# Fitting a helical minibinder to a mussel HEPN domain protein

The site on this target, a DZIP3-like HEPN domain-containing protein from Mytilus, mixes oily and charged side chains across several helices. Covering oily surface is generally favorable, while burying an unpaired charge is costly, and a binder has to balance the two. Nothing here is measured in a lab: every structure and outcome is a computer prediction.

Target sequence: MYFPDVPDSKTFDVTLMTLLLRNLTPMTPPLCGFDRLPSAMETTSAADLARIKHYRNYLAHLDDGKLDTGFFNTAWNDITCAVDRLGGQQMKQECDHLKTKPLDQTNQEIMKDIKRSNDEIKGLQISLRNLKRSHIDMRKSHKILQENHNKVKKSHKMLQEDHAHMTKEMEKLKTSQQDTVPWNILR

The starting minibinder, 67 residues with two helices: MDLAEKLSQVLDILAFMLFLKKLQDSIKKIKKKDDDDDDEKSEKMIILKKVKHKFKKLFKKIIKKTN

This is the structural model for those sequences.
């Protein structure tokens, strides 16, 4: 499932989060997949990711930012139940304070910091992906080098054995010629 | 407008908490494997700790805003 692009200045990058989670650990999909809102009883990390995807997708398709109050309350409860599972009731209470707090303060600095942090984390994710690929490549190269080393080692051992055999045969011939032929013929 | 922004903010909080949990789980798995490749384990652990640290800093800023 492809996520739509998230605007740079307004929202947290769900695509970045999904990529980071997939790169850090494998995730078993929710029972109904990532394209449906999971049942409230499904409490896995994959289900919570599906909840995030569902609600972010809904927000991204709002024409003028108007959100039905009934939907808001239902989504808020669904999301904060997940917050309670992950961070406990104190974190849920912090979120519930946000629900009733007037949105009269600018959040330009925090959104700027979120954007900067997302960019840095995306860079670290790319670095992790590159490190995994480089490690795989080095394992392949090491395996090939080890195989070649073993072949050279075997060939060297065989050559050493052949050299030792030839040396013994040459000494036998040299000693036999010295014993059975006059010295002046050997020369 | 207000409702959509508030829902977006609480979604960000959930996403951070979920990611921090998965980072912690990944770090615990790496620590349990004492007999694996030290070079690969060390580099992966360094990257994961940097990512965890960046997320913790951002999470604290978001929490301050919700208070």
């Amino acid at each position: 499932m492809y996520f739509p692009d998230v605007p740079d200045s307004k929202t947290f990058d769900v695509t970045l989060m999904t990529l980071l989670l997939r790169n850090l650990t494998p995730m078993t999909p929710p029972l109904c997949g990532f394209d449906r809102l999971p049942s409230a009883m499904e409490t896995t990390s994959a289900a919570d990711l599906a909840r995030i995807k569902h609600y972010r997708n809904y927000l991204a398709h709002l024409d003028d930012g108007k959100l039905d109050t009934g939907f808001f309350n239902t989504a808020w409860n669904d999301i904060t139940c997940a917050v309670d599972r992950l961070g406990g009731q104190q974190m849920k209470q912090e979120c519930d304070h946000l629900k009733t707090k007037p949105l009269d303060q600018t959040n330009q600095e925090i959104m700027k910091d979120i954007k900067r942090s997302n960019d840095e984390i995306k860079g670290l994710q790319i670095s992790l992906r590159n490190l995994k690929r480089s490690h795989i490549d080095m394992r392949k190269s090491h395996k090939i080098l080890q195989e070649n080393h073993n072949k050279v080692k075997k060939s060297h051992k065989m050559l050493q054995e052949d050299h030792a055999h030839m040396t013994k045969e040459m000494e036998k011939l040299k000693t036999s010629q010295q014993d059975t032929v006059p010295w002046n013929i050997l020369r | 407008m207000d409702l959509a922004e508030k829902l977006s903010q609480v979604l960000d909080i959930l996403a951070f908490m979920l990611f921090l949990k998965k980072l912690q789980d990944s770090i615990k798995k790496i620590k349990k494997k004492d007999d694996d490749d030290d070079d690969e384990k060390s580099e992966k652990m360094i990257i994961l700790k940097k990512v965890k640290h960046k997320f913790k800093k951002l999470f604290k800023k978001i929490i301050k805003k919700t208070n």

Each trial applies replacements, chosen by a script, to the best design so far.

## Trial 1: L48R + L58F

L48R + L58F comes out far behind in the prediction. Originally, these second-helix leucines rest on the target, L48 against its L24 and L58 against its I114 and S117. The variant cannot be placed reliably. A charge beside an oily residue could be responsible, as could the bulkier ring.

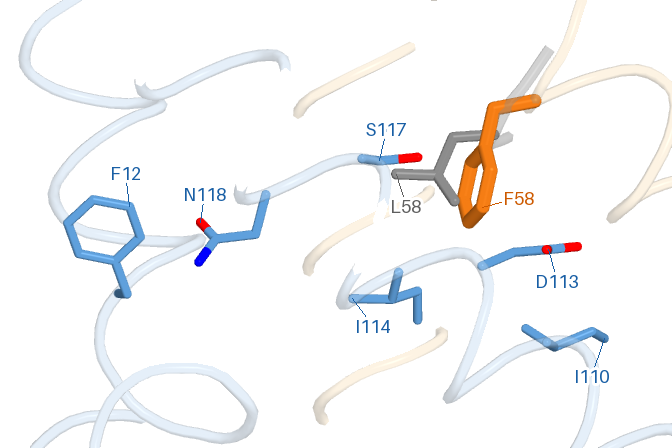
L58F near target I114 and S117, with the old side chain gray, the new one orange and target residues blue. The close-ups each come from a single predicted structure, whose polar contacts are dashed; only those that persist from model to model count as bonds in the text.

## Trial 2: K61N + I62W

K61N + I62W leaves predicted affinity about the same. Late in the second helix, asparagine gives up the salt bridge to target D113, while tryptophan trades target I114 for W76, C95 and L98. The aromatic contact may offset the lost charge pair, or neither may matter much. The starting design stays.

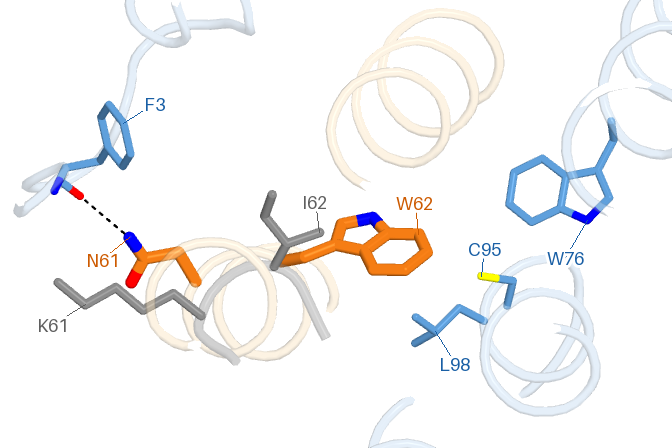
I62W and K61N with target W76, C95 and L98, the old binder overlaid on the new pose.

## Trial 3: L11Q + M17H

L11Q + M17H makes a poorer predicted binder. In the first helix, position 11 keeps target Y55, R56 and I79 but loses I52, and position 17 keeps target L86, G87 and M91 but loses V83. Both replacements put polar groups in largely oily surroundings, a plausible cost despite a new salt bridge from binder D12 to target R56.

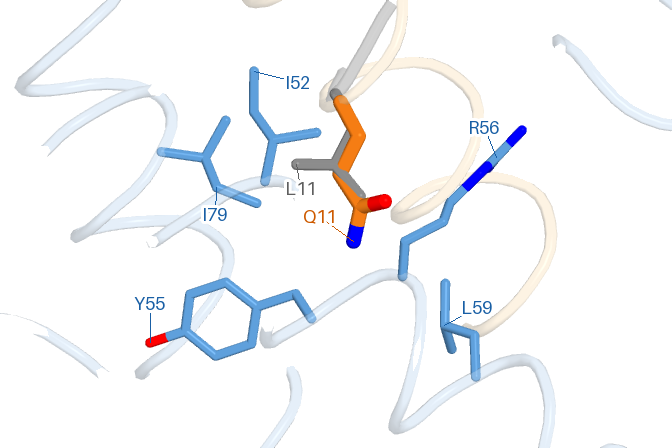
L11Q among target I52, Y55, R56 and I79.

## Trial 4: K6Y + L18M + E40N + L48E

K6Y + L18M + E40N + L48E is computed to be strongly unfavorable, and no dependable complex emerges. Tyrosine removes the amine suited to bonding with the backbone of target K99 and K101. Asparagine cannot keep the salt bridge to target R139, methionine reshapes a contact with target L49, and position 48 again becomes charged. Any of these could contribute.

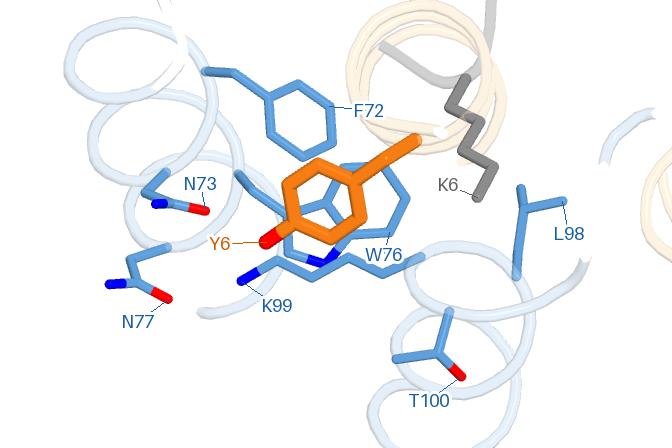
K6Y near target F72, W76 and K99, the variant overlaid on the earlier pose.

## Trial 5: D2S + L3F

With D2S + L3F, predicted affinity is much lower. At the tip of the first helix, D2 originally touches target L103, and L3 lies against target L67 and F72. Phenylalanine may fit poorly there, or the aspartate may help stabilize the helix's start. The variant's placement is too uncertain to tell.

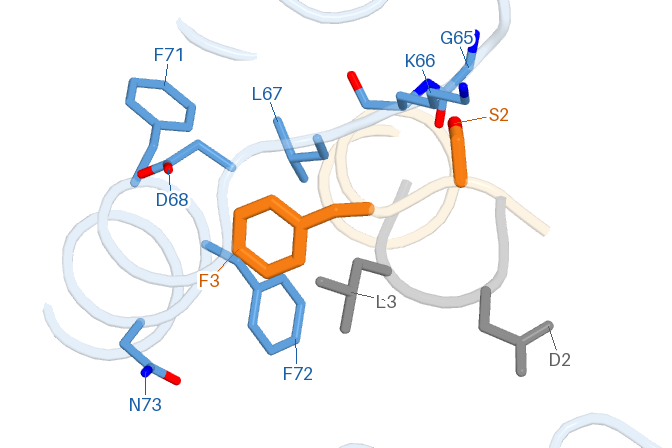
L3F and D2S with target L67 and F72, the variant overlaid on the earlier pose.

## Trial 6: L18E + I47R

L18E + I47R comes out roughly level in the prediction and is not kept. Glutamate loses target L21 and L49 and sits near the like charge of target D48, but gains a hydrogen bond to target S45. Arginine leaves target L128 and L131, only grazing L124. Apparently some oily contacts are replaceable, perhaps helped here by binder D12 pairing with target R56.

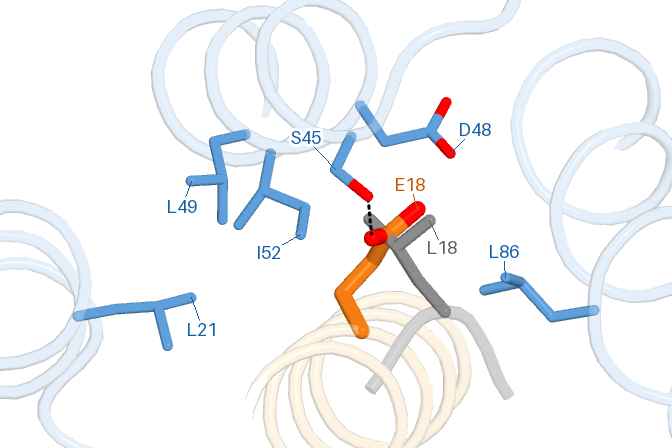
L18E beside target S45, D48 and L86.

## Trial 7: D12I + L14A + L58E + T66Q

D12I + L14A + L58E + T66Q is computed to be neutral, so the starting design stands. Alanine retains only target I52 from a broad hydrophobic contact, while isoleucine moves from target F12 to M111 and I114. Glutamate swaps its position's packing on target I114 and S117 for a salt bridge to R116, and glutamine still touches target L98. Gains and losses may cancel.

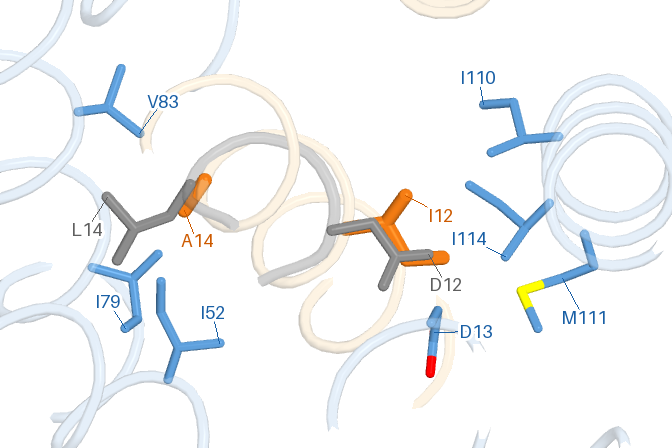
L14A and D12I with target I52, M111 and I114.

## Trial 8: L14V + E40H + F55V + I62V

L14V + E40H + F55V + I62V falls behind in the prediction. Position 55 loses its hold on target M17 and I121, and position 40 its bonds to target H135 and R139. Position 14 loses target A82, and position 62 slides from target I114 to I110. Since even alanine is tolerated at 14 in trial 7, the second-helix replacements look more suspect.

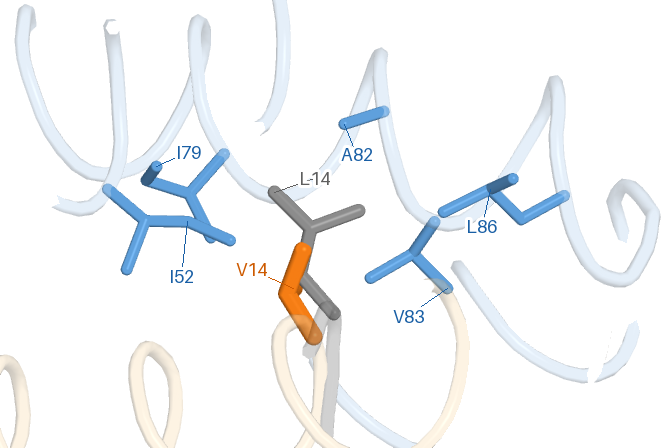
L14V among target I52, I79, A82 and V83.

## Trial 9: E40D + I47V

Predicted affinity hardly moves with E40D + I47V, and neither is retained. Both shorten second-helix side chains. Aspartate still touches target H135 but loses the hydrogen bond to it and the salt bridge to target R139. Valine withdraws from target L128 and L131. These contacts seem dispensable, though binder D12 again gains a bridge to target R56.

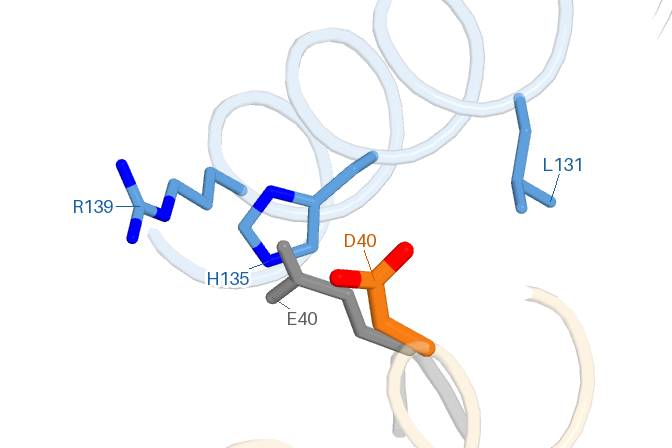
E40D near target L131, H135 and R139.

## Trial 10: A15R + K21H + L58V + I62A

A15R + K21H + L58V + I62A is a far poorer predicted binder, with no trustworthy bound arrangement. Beforehand, A15 touches target F12, K21 touches target L86, and L58 and I62 share target I114. Arginine may crowd a space that suits alanine, and trimming both second-helix residues may loosen their packing, but these effects cannot be separated.

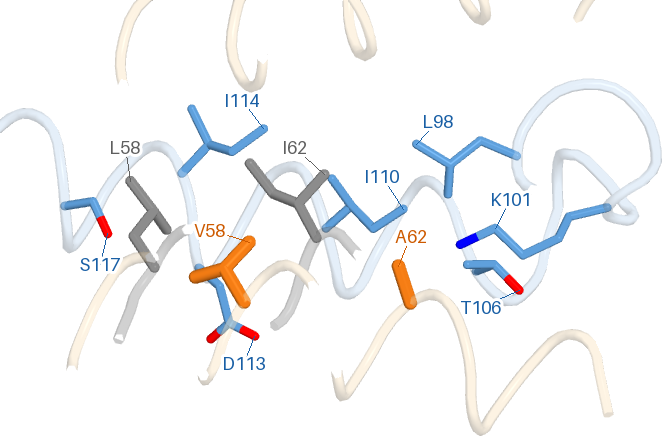
L58V and I62A with target I110, I114 and S117.

## Trial 11: K6E + L7I + Q9F + V51T

K6E + L7I + Q9F + V51T sharply lowers predicted affinity, leaving the new contacts uncertain. Glutamate cannot donate lysine's hydrogen bonds to the target backbone. Isoleucine changes the branching of a residue nestled among target L59, F72 and W76. Either could hurt, as could the added bulk beside target L98 or the hydroxyl beside target L124.

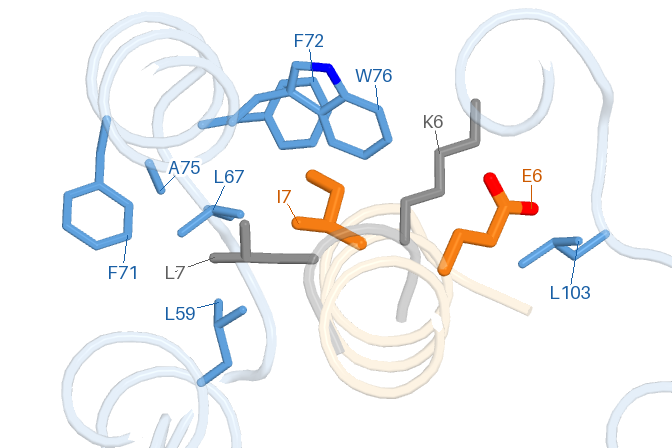
L7I and K6E with target L59, F72, W76 and L103.

## Trial 12: K6R + I13R + E40S + N67Y

The prediction puts K6R + I13R + E40S + N67Y far behind. Binder R6 still bonds to the target backbone but loses target F72 and W76, so those bonds alone seem insufficient. Position 13 becomes charged and shifts from target C95 to L98. Serine only brushes target H135, and the terminal residue switches its hydrogen bond from target K101 to E94.

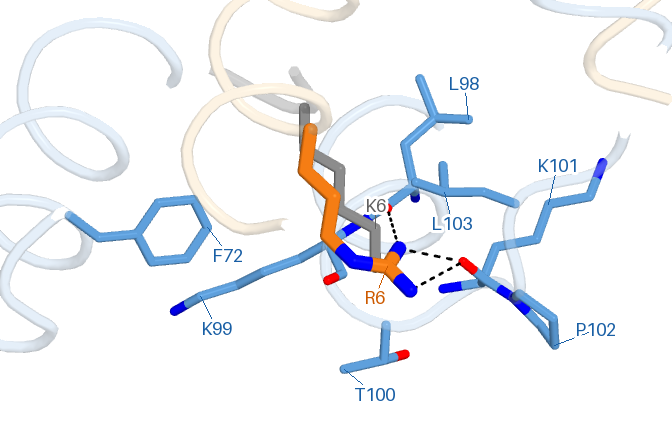
K6R beside target L98, K99, K101 and L103.

## Trial 13: K22A + E40Y

K22A + E40Y comes out ahead in the prediction and becomes the best design so far. In the first helix, alanine touches target L24 where lysine had contacted target L21 and T25. Tyrosine lies against target L131 and H135, replacing glutamate's polar bonds. Both exchanges favor nonpolar packing, which may suit these leucine-rich surfaces, though neither can be credited alone.

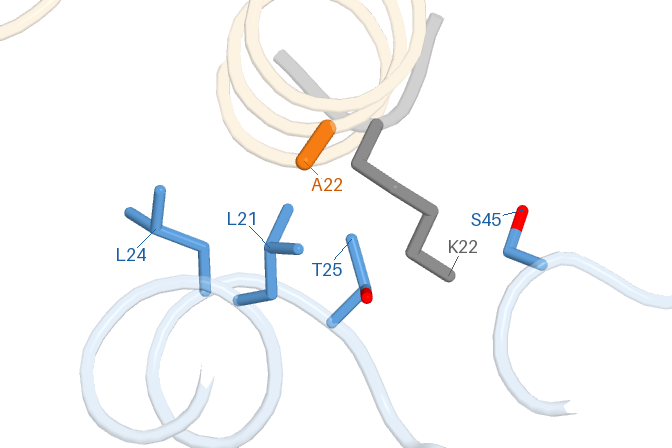
K22A near target L21, L24 and T25.

## Trial 14: D2H + K6L + Y40G + F55K

Against this updated design, D2H + K6L + Y40G + F55K is computed to be highly unfavorable. Histidine keeps target L103, but leucine loses the hydrogen bonds to the target backbone. Glycine abandons target L131 and H135 and may weaken the helix. Lysine only skims target L86, whereas phenylalanine had covered target F12, S117, E120 and I121. Several losses probably add up.

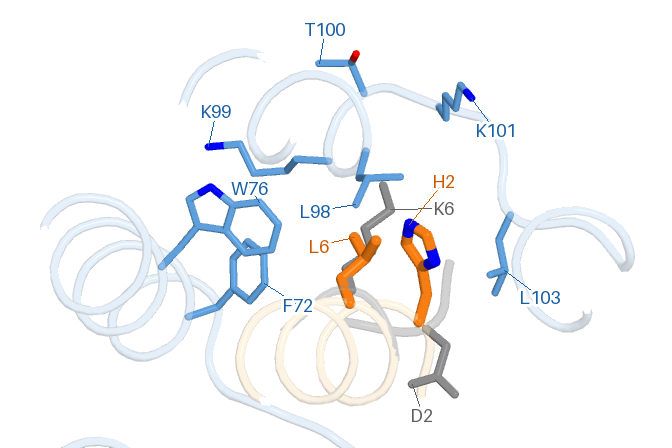
K6L and D2H with target F72, K99, K101 and L103.

## Trial 15: M17F + A22S

Predicted affinity is lower with M17F + A22S. Phenylalanine keeps target L86 and M91 but misses V83, just as histidine does in trial 3, suggesting that flexible methionine reaches where rings do not. Serine also gives up alanine's contact with target L24 and only glances off L21 and T25, so the cost may be shared.

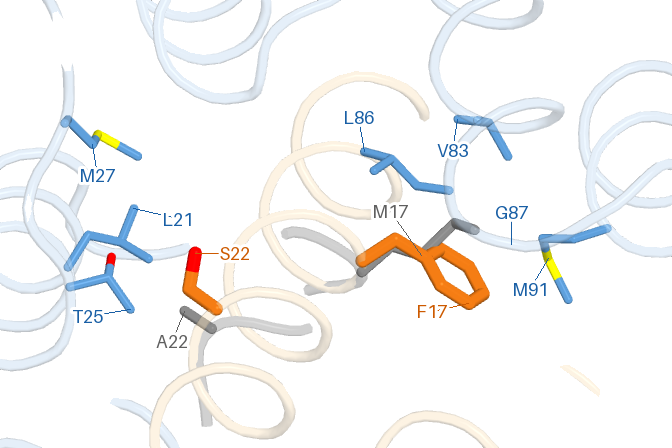
M17F and A22S with target L21, T25, V83 and M91.

## Trial 16: L14I + F16L + L18A + K65H

L14I + F16L + L18A + K65H is a comparable predicted binder and is not adopted. The binder shifts: position 14 leaves target I52, A82 and V83 for W76 and C95, and alanine makes only faint contacts. Leucine keeps target F12, while histidine drops salt bridges to target E109 and D113. The contacts do not clearly explain the tie.

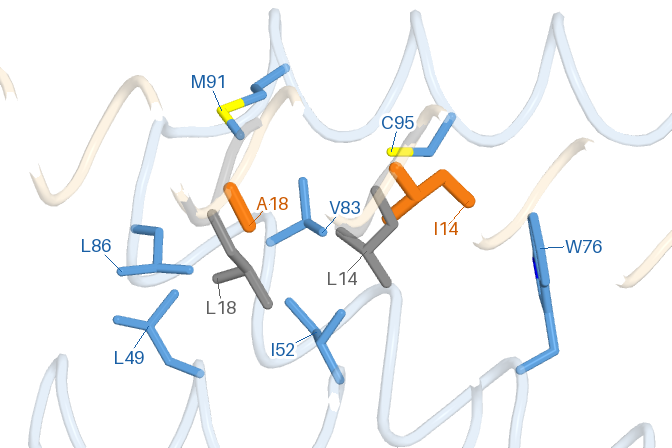
L14I and L18A with target I52, W76 and L86, the old binder overlaid on the new pose.

## Trial 17: Q9V + K54Q + I63R + K65I

Q9V + K54Q + I63R + K65I is computed to be favorable, and all four are carried forward. Valine trades a hydrogen bond to target N107 for packing against target M111 and I114. Isoleucine sheds lysine's salt bridges and joins valine on target L98 and M111. Glutamine loses the bridge to target E120 but stays in contact, while arginine, at a previously little-used position, pairs with target E94. Better coverage of an oily patch and the new charge pair may both help.

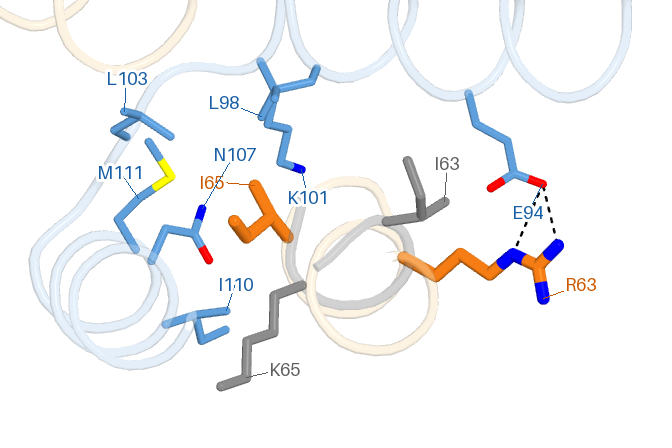
K65I and I63R with target E94, L98, I110 and M111.

## Trial 18: L11D + V51M

L11D + V51M lands far behind in the prediction and is discarded. Aspartate forms a salt bridge with target R56 but loses I52, Y55 and I79, and the binder shifts. Methionine keeps target L124 and adds L20. As with glutamine in trial 3, lost hydrophobic packing at position 11 is the likely cost.

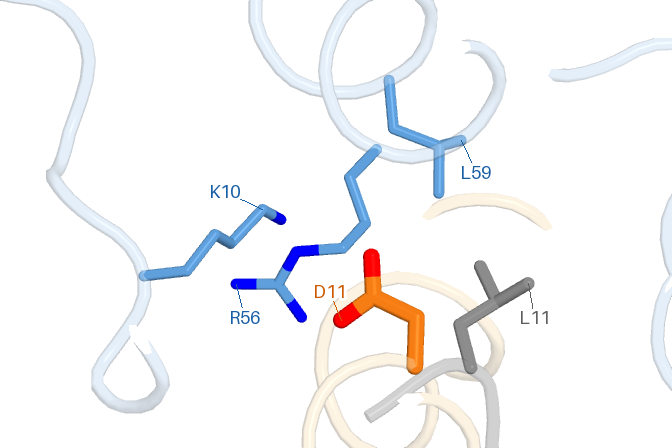
L11D near target K10, R56 and L59, the old binder overlaid on the new pose.

## The resulting design

The overall best comes from trial 17 and carries Q9V + K22A + E40Y + K54Q + I63R + K65I. It is a far better predicted binder than the start, with a confidently modelled interface.

Final sequence: MDLAEKLSVVLDILAFMLFLKALQDSIKKIKKKDDDDDDYKSEKMIILKKVKHQFKKLFKKIRKITN

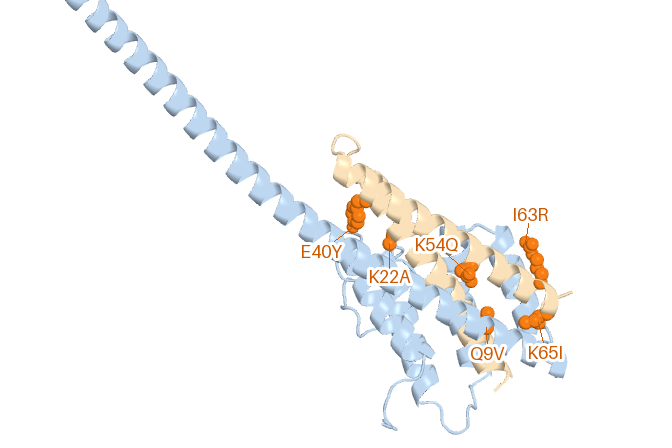
The whole final complex, target pale blue and binder pale orange, with side chains that differ from the start as orange spheres.

## What this target wants from a binder

Every trial combines replacements, so preferences at single positions are inferences. The predictions favor a hydrophobic face on the first helix, with binder L3, L7, V10 and L11 covering the region around target I52, F72, W76 and I79. They favor leucine over polar residues at 11, and flexible methionine over rings at 17. Lysine suits position 6, combining packing with hydrogen bonds to the target backbone; every variant lacking it falls far behind.

Around this core, the predictions favor alanine at 22, tyrosine at 40 against target L131 and H135, branched hydrophobic residues at 9 and 65 over target L98 and M111, and arginine at 63 beside target E94, accompanied by glutamine at 54. Binder positions 14, 18 and 47 appear more forgiving.

The predictions disfavor combinations that charge position 48, remove the ring at 55, or put arginine at 13 or 15. They also argue against giving up leucine's packing at 11, even for a salt bridge.